Designing a minibinder for a proteasome beta subunit

The surface this binder covers is a stretch of beta strands, with the end of a helix and some loops alongside. It belongs to the target, a proteasome subunit beta from Dolichocephalovirinae. The binder is a helical protein of 91 residues. Every structure and binding outcome here comes from computation, and nothing has been measured.

Target sequence: MTTIVFKDGLVVADRLITERGARLGYKTKIVKKGGAIATGAGSSIVCRQFTDWFLGGMKGAPPAMKTDPHPNAPSSECVIYFAKDRFVTFDAAGVSEIYADHHTLGSGAPFARGALAAGADPIRAVEIAIQFDLYSGGEIDVLSLN

Starting binder: QESASKIEAALILLRLALWLAAAANPGNEALRRLEEEFDEEEEESEEVEPEDAEDLYAEASEEFREVRSDRGKSPEAVVSYLQSSWRRFRA

Co-folded model of the target and the binder:
Amino acid sequence: MTTIVFKDGLVVADRLITERGARLGYKTKIVKKGGAIATGAGSSIVCRQFTDWFLGGMKGAPPAMKTDPHPNAPSSECVIYFAKDRFVTFDAAGVSEIYADHHTLGSGAPFARGALAAGADPIRAVEIAIQFDLYSGGEIDVLSLN
Amino acid sequence: QESASKIEAALILLRLALWLAAAANPGNEALRRLEEEFDEEEEESEEVEPEDAEDLYAEASEEFREVRSDRGKSPEAVVSYLQSSWRRFRA
């Protein structure tokens, strides 16, 4: 589970890893290469494969966001942020180009989105999400597009 | 510095456009060869001229949009545009 916030050219993330409701540890969830930042939410394995694919130069296909065709089967959502007002999302429905100057991702996204709407900066939005989302936590990582 | 960031964003958009075109046209040899060319040239990638950054970003954005459109653009046309855009980076 995860909270990622993008705004003002910053990508901010929690570090908590959970499985079946248990806290398993912490990891870096956001990576940067070539002026762009990649991340994901959902399966830790898929998110790791995606960020490895991104760091490796995007050679070949990215990992599948959903492998089980059942409608209720879990899926992942991954994102590449490469401009202040434009990013590309990868999910079970495919690839989408989004024109927006902010974005929230993961289990804590509704809390973070509310905080942004109330005027919080992106770091504060992740701090707020960690207070309410049982599946987000740990230290906060920050990367900038610039 | 800002020009360098735009050049990098343009390269990302071109890679995504290429991947989407290849996914839409499985088995296309021209697209496969272009993927190989991108991989080889990316290993040498630090030679892109900064003054072209705005034009290159605009071209890459157009290509990414065109690959996703419903228009029946031929794979050869897509390859030609992506290859020309990439080589302009290297000129």

At the start, the binder's first helix lays Ile12, Leu13, Leu16 and Trp19 across a hydrophobic patch that includes target Met58, Phe82, Val88, Phe90 and Val95. Its second helix approaches target Lys59, and its third lies near target Arg86 and Glu97. Each step makes replacements in the parent, the best binder so far.

Step 1 makes E8H, R15W and W19V, and the binder is predicted to end up binding worse. In the parent, Glu8 rests on target Gly34, Arg15 hydrogen-bonds to the backbone of target Gly57, and Trp19 covers target Ala61, Pro62, Phe90 and Val95. The variant cannot be placed reliably, so its contacts are unknown. Valine probably leaves much of the tryptophan's space empty, but any of the replacements could be responsible.

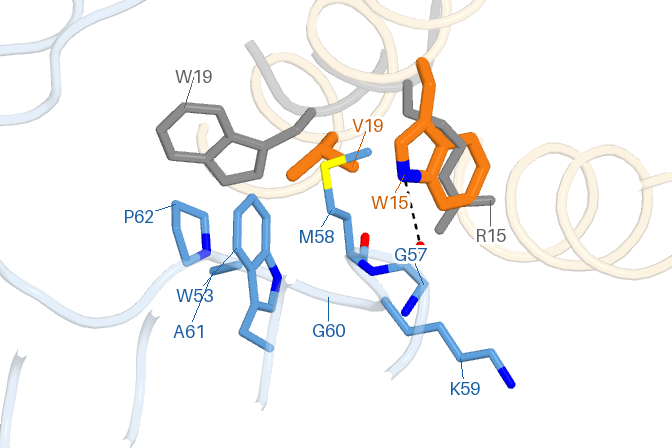
Binder replacements W19V and R15W near target Trp53 and the Gly57 to Pro62 loop, with old side chains gray, new ones orange and target residues blue. Throughout, dashed lines are the polar contacts of just the one model drawn; the description keeps to bonds found in a majority of the models.

Carrying L16F and R68P in step 2, the binder is impaired in predicted binding. Its Leu16 had nestled among target Met58, Val88 and Phe90, while Arg68 lay against target Ser96. No trustworthy pose emerges. A rigid ring may crowd the leucine's site, and proline, lacking a backbone amide hydrogen, may disturb the third helix.

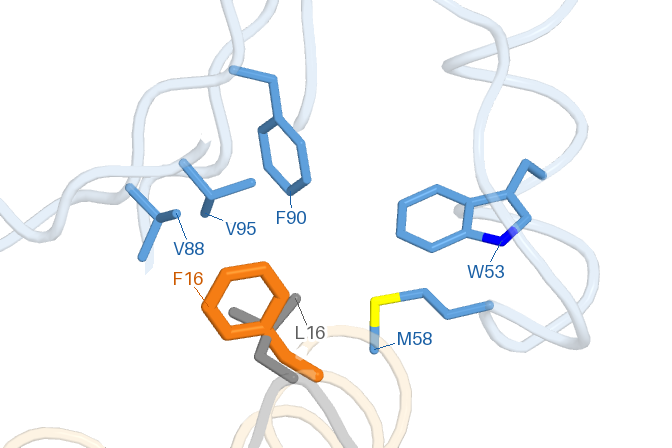
L16F among target Trp53, Met58, Val88, Phe90 and Val95.

Step 3 sets the W19Y, E47D variant against the parent, and they are predicted to bind about the same. Binder Tyr19 keeps target Ala61 and Pro62 but lets go of Phe90 and Val95, which suggests that a smaller aromatic ring is enough here. Binder position 47 has no lasting target contact in either form. The parent stays.

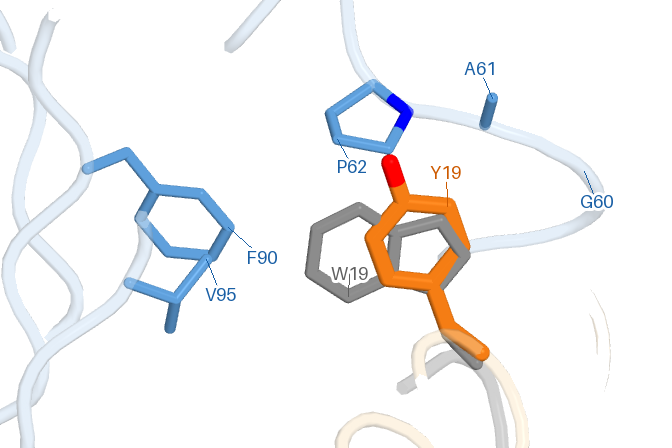
W19Y beside target Ala61, Pro62, Phe90 and Val95.

As for S5Q and I12V in step 4, the binder is expected to bind about as well as before. Its position 5 only grazes the target's C-terminus either way. Where Ile12 leaned on target Met58, Val12 leans on Phe82, apparently trading one hydrophobic neighbour for another. Neither replacement is kept.

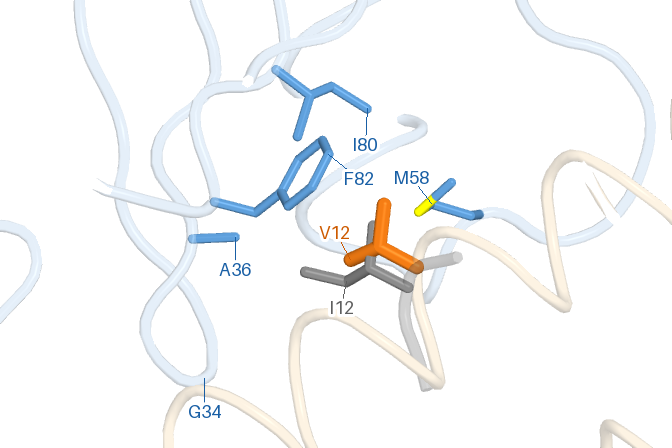
I12V near target Met58, Ile80 and Phe82.

With R15Y and L16F in step 5, predicted binding is impaired. Both original side chains touched target Met58, and the variant's position on the target is uncertain. Tyrosine may be unable to copy the flexible arginine's reach to the target backbone. L16F has now fared poorly with different partners, which casts suspicion on it without isolating it.

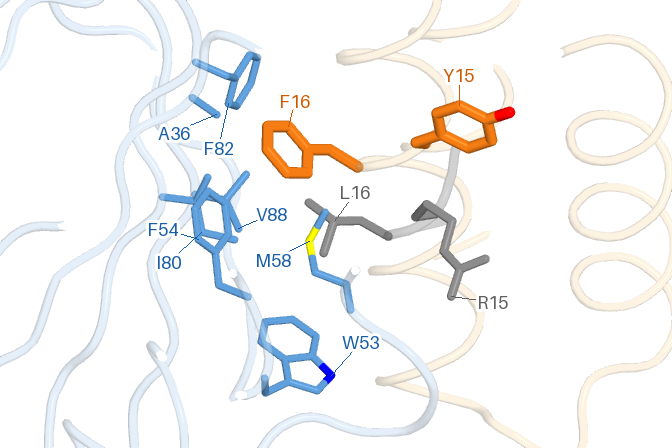
L16F and R15Y with target Trp53, Phe54, Met58 and Phe82.

In step 6, the S5A, L16H, E43L variant is predicted to bind more weakly than the parent. It has no dependable pose, but the chemistry suggests possible costs. Histidine puts a polar ring where binder Leu16 met hydrophobic side chains, and Leu43 cannot form the salt bridge that Glu43 made with target Lys59. Binder Ser5 had little contact to lose.

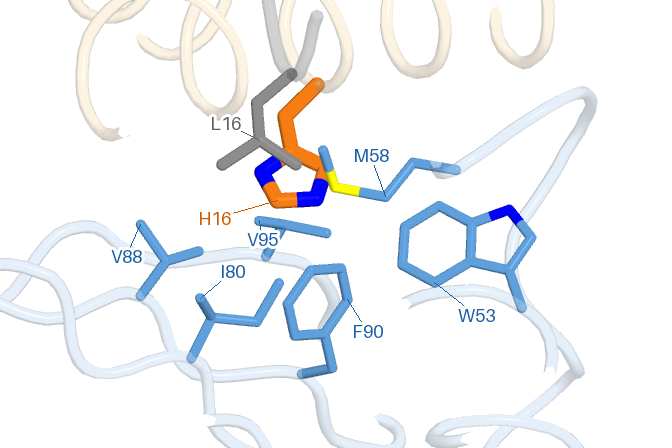
L16H among target Trp53, Met58, Val88 and Phe90.

Step 7 brings L16Y and Y57L, and the binder ends up binding worse in the prediction. Its Tyr57 had only brushed target Phe82, Ala83 and Arg86, so position 16 is the likelier cause. Tyrosine there adds both bulk and a hydroxyl that is costly to bury, though the modelled complex is too uncertain to confirm this.

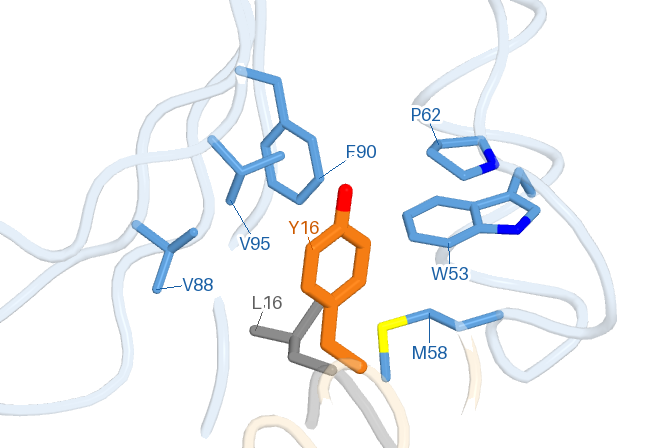
L16Y among target Trp53, Met58, Val88 and Phe90.

Carrying F38M and G72A in step 8, the binder is improved in predicted binding. Neither position holds a steady target contact, before or after, so direct contacts do not explain the gain. The replacements may alter how the binder's helices settle. Elsewhere, binder Ile12 gains target Ile80, Tyr57 gains Arg86 and Phe64 gains Val95. Binder Arg15 loses its hydrogen bond, and Leu20 and Arg68 loosen their hold. This variant becomes the parent.

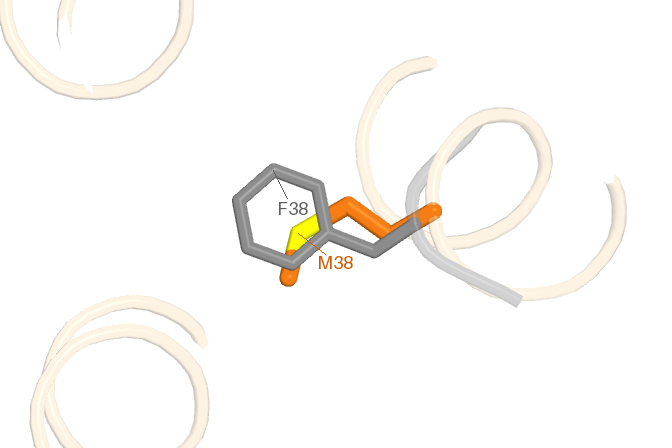
F38M in the binder, with no target residue close enough to be drawn.

Step 9 introduces A9W, E35D and R68L, and the variant's computed binding is weaker. In the parent, Ala9 sits against target Phe82, Glu35 hydrogen-bonds to the backbone of target Gly60, and Arg68 skims the strand around target Ser96. The new pose is unreliable. Tryptophan may be too large for the alanine's place, and the shorter aspartate may fall short of Gly60.

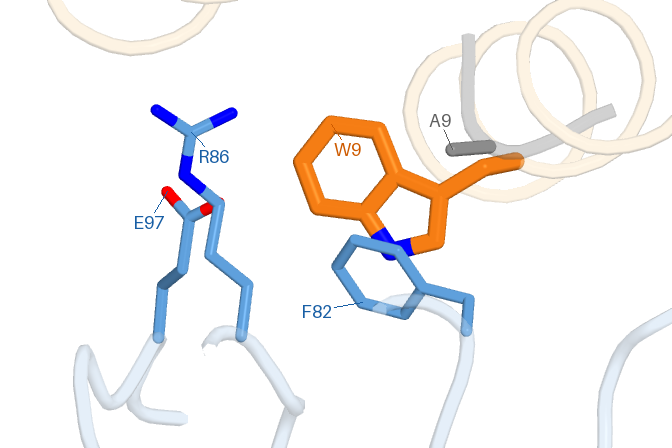
A9W near target Phe82, Arg86 and Glu97, with the variant laid onto the parent's pose.

As for I12V, L16I and Y57H in step 10, the binder is expected to bind worse, and it has no convincing placement. Its Ile12 had touched target Met58 and Ile80, and its Tyr57 had hydrogen-bonded to target Arg86. I12V was tolerated earlier, which points toward the other replacements. Isoleucine branches closer to the backbone than leucine, so position 16 may be sensitive to shape as well as size.

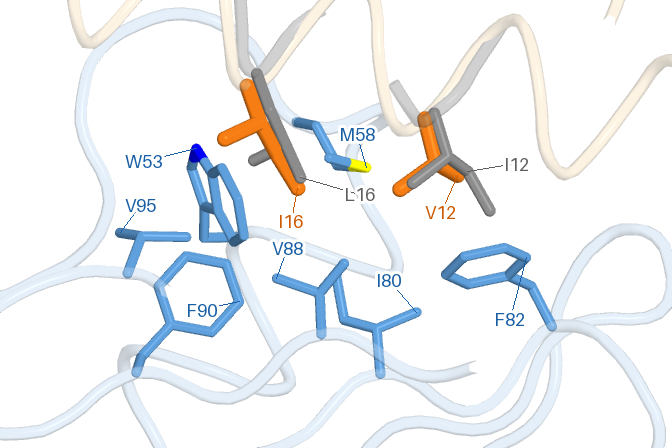
L16I and I12V near target Met58, Ile80, Phe82 and Phe90, with the variant laid onto the parent's pose.

With I12M and L13Y in step 11, predicted binding improves. Binder Met12 keeps target Met58 and, in place of Ile80, reaches Lys33, Ala36, Phe54 and Phe82. Its long, flexible chain seems to fill this hollow more fully. Binder Tyr13 stays on target Phe82, as leucine did, and adds a hydrogen bond to Glu97. Meanwhile, binder Leu16 shifts from target Val88 toward Phe82, which Ala9 releases. Either replacement could account for the gain, and both pass into the new parent.

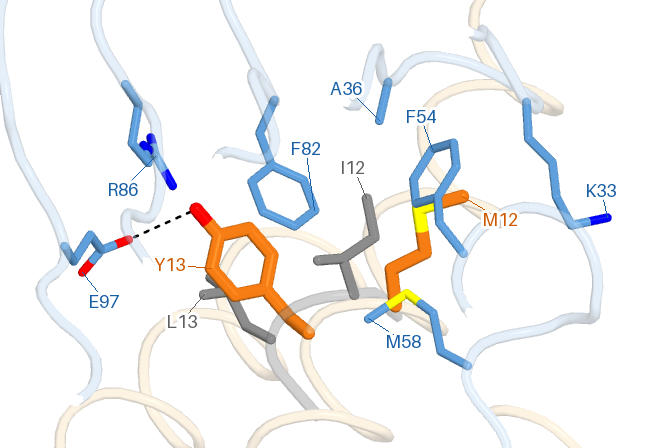
I12M and L13Y with target Lys33, Ala36, Phe54, Met58, Phe82 and Glu97.

In step 12, the R15M, E35W variant is predicted to bind far more weakly than the parent. Binder Arg15 had rested on target Met58, and Glu35 had bonded to the Gly60 backbone. With no credible pose, one can only infer that swapping these charged residues for hydrophobic ones suits the loop's exposed, polar backbone poorly.

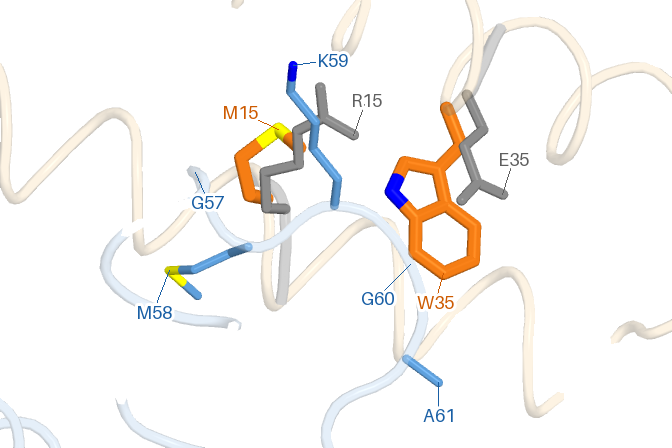
E35W and R15M along the target loop from Gly57 to Ala61.

Step 13 makes M12S and R15I, and the binder ends up binding far worse in the model. Its placement is again in doubt. Small, polar serine would vacate the hollow that Met12 filled between target Ala36, Phe54 and Met58. Isoleucine also removes the charge and reach of binder Arg15, so the blame cannot be divided.

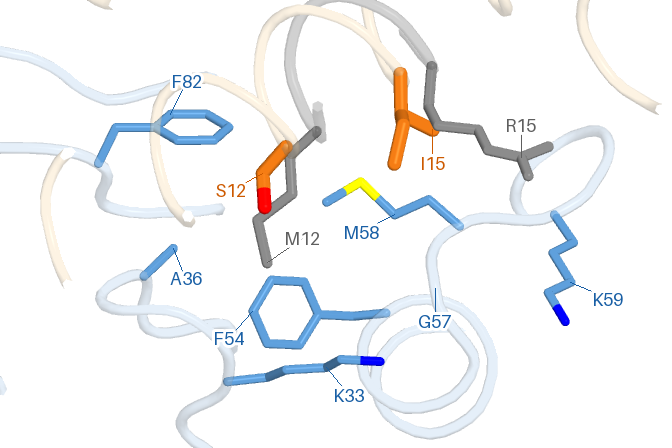
M12S and R15I near target Ala36, Phe54, Met58 and Phe82.

Carrying S5D, R68L and S85L in step 14, the binder is greatly improved in predicted binding. Its Asp5 settles against target Gly34 and Gly35, which serine had only grazed. Leu68 turns arginine's glancing touch into a hydrophobic contact with target Val95, and nearby binder Arg65 now lies against target Glu97. Binder position 85 stays clear of the target. Firmer edges to the interface may explain the gain, though no replacement is tested alone. R68L was also in step 9, so that setback probably came from its companions. This variant becomes the parent.

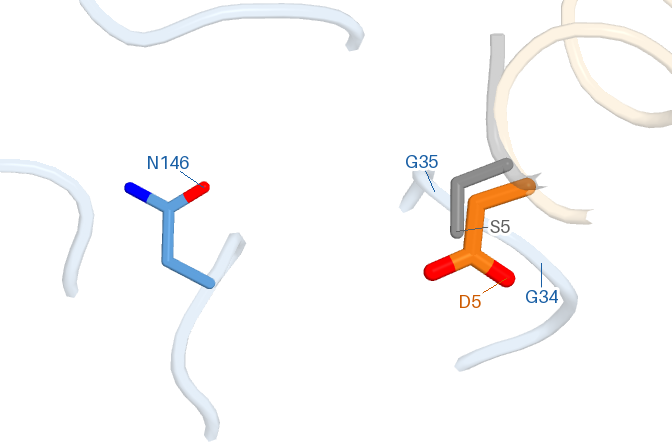
S5D beside target Gly34, Gly35 and Asn146.

Step 15 compares the E8A, Y13L, W19V variant with the parent, and its expected binding is far weaker. Binder Ala8 loses glutamate's salt bridge to target Lys33. Leu13 keeps target Phe82 but cannot hydrogen-bond to Glu97. Val19 only skirts target Ala61 and Pro62, which both tryptophan and tyrosine covered. Binder Asp5 also lifts off the target's glycines. These losses along the first helix plausibly add up, and the parent stays.

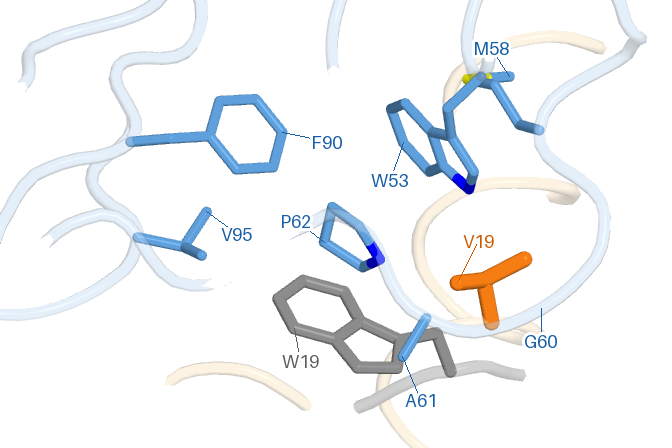
W19V near target Ala61, Pro62, Phe90 and Val95.

As for E35W and E43N in step 16, the binder is predicted to bind far worse. Its Trp35 rests on target Gly60 without glutamate's hydrogen bond. Binder Asn43, at a position that had drifted out of contact, bonds to the target's Gly57 backbone, and binder Asp39 bonds to that of Gly60. However, binder Met12 loses target Ala36, Leu16 loses Trp53 and Trp19 loses Phe90. The new polar contacts seem not to repay the looser hydrophobic core.

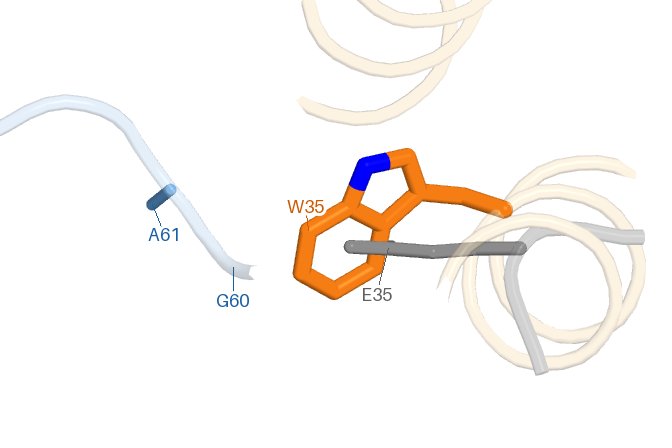
E35W beside target Gly60 and Ala61, with the parent laid onto the new pose.

The best design overall is the step 14 variant, which carries S5D, I12M, L13Y, F38M, R68L, G72A and S85L. Its interface is modelled with confidence, and it is predicted to bind far better than the start.

Final binder: QESADKIEAALMYLRLALWLAAAANPGNEALRRLEEEMDEEEEESEEVEPEDAEDLYAEASEEFREVLSDRAKSPEAVVSYLQSLWRRFRA

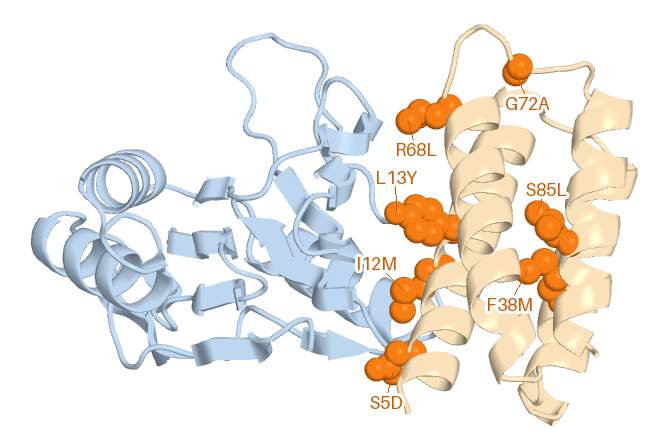
The whole final complex, with the target pale blue, the binder pale orange and side chains that differ from the start shown as orange spheres.

For this target, the predictions favor a first helix fitted closely to the hydrophobic patch. That means a long, flexible nonpolar residue at binder position 12, leucine at 16, and an aromatic ring at 19 over target Ala61 and Pro62. Tyrosine at 13 can span target Phe82 and Glu97, while binder Phe64 and Leu68 cover target Val95. Around the rim, they favor binder Asp5 at the target's glycines, Glu8 at Lys33, Arg15 at Met58, Glu35 at the Gly60 backbone and Arg65 at Glu97.

They disfavor designs with rings or isoleucine at binder position 16, serine at 12, valine at 19, tryptophan at 9, or replacements of Glu8, Arg15 or Glu35. Because replacements always came in groups, these preferences are inferences, and they are firmest where a pattern recurs, as it does for Leu16.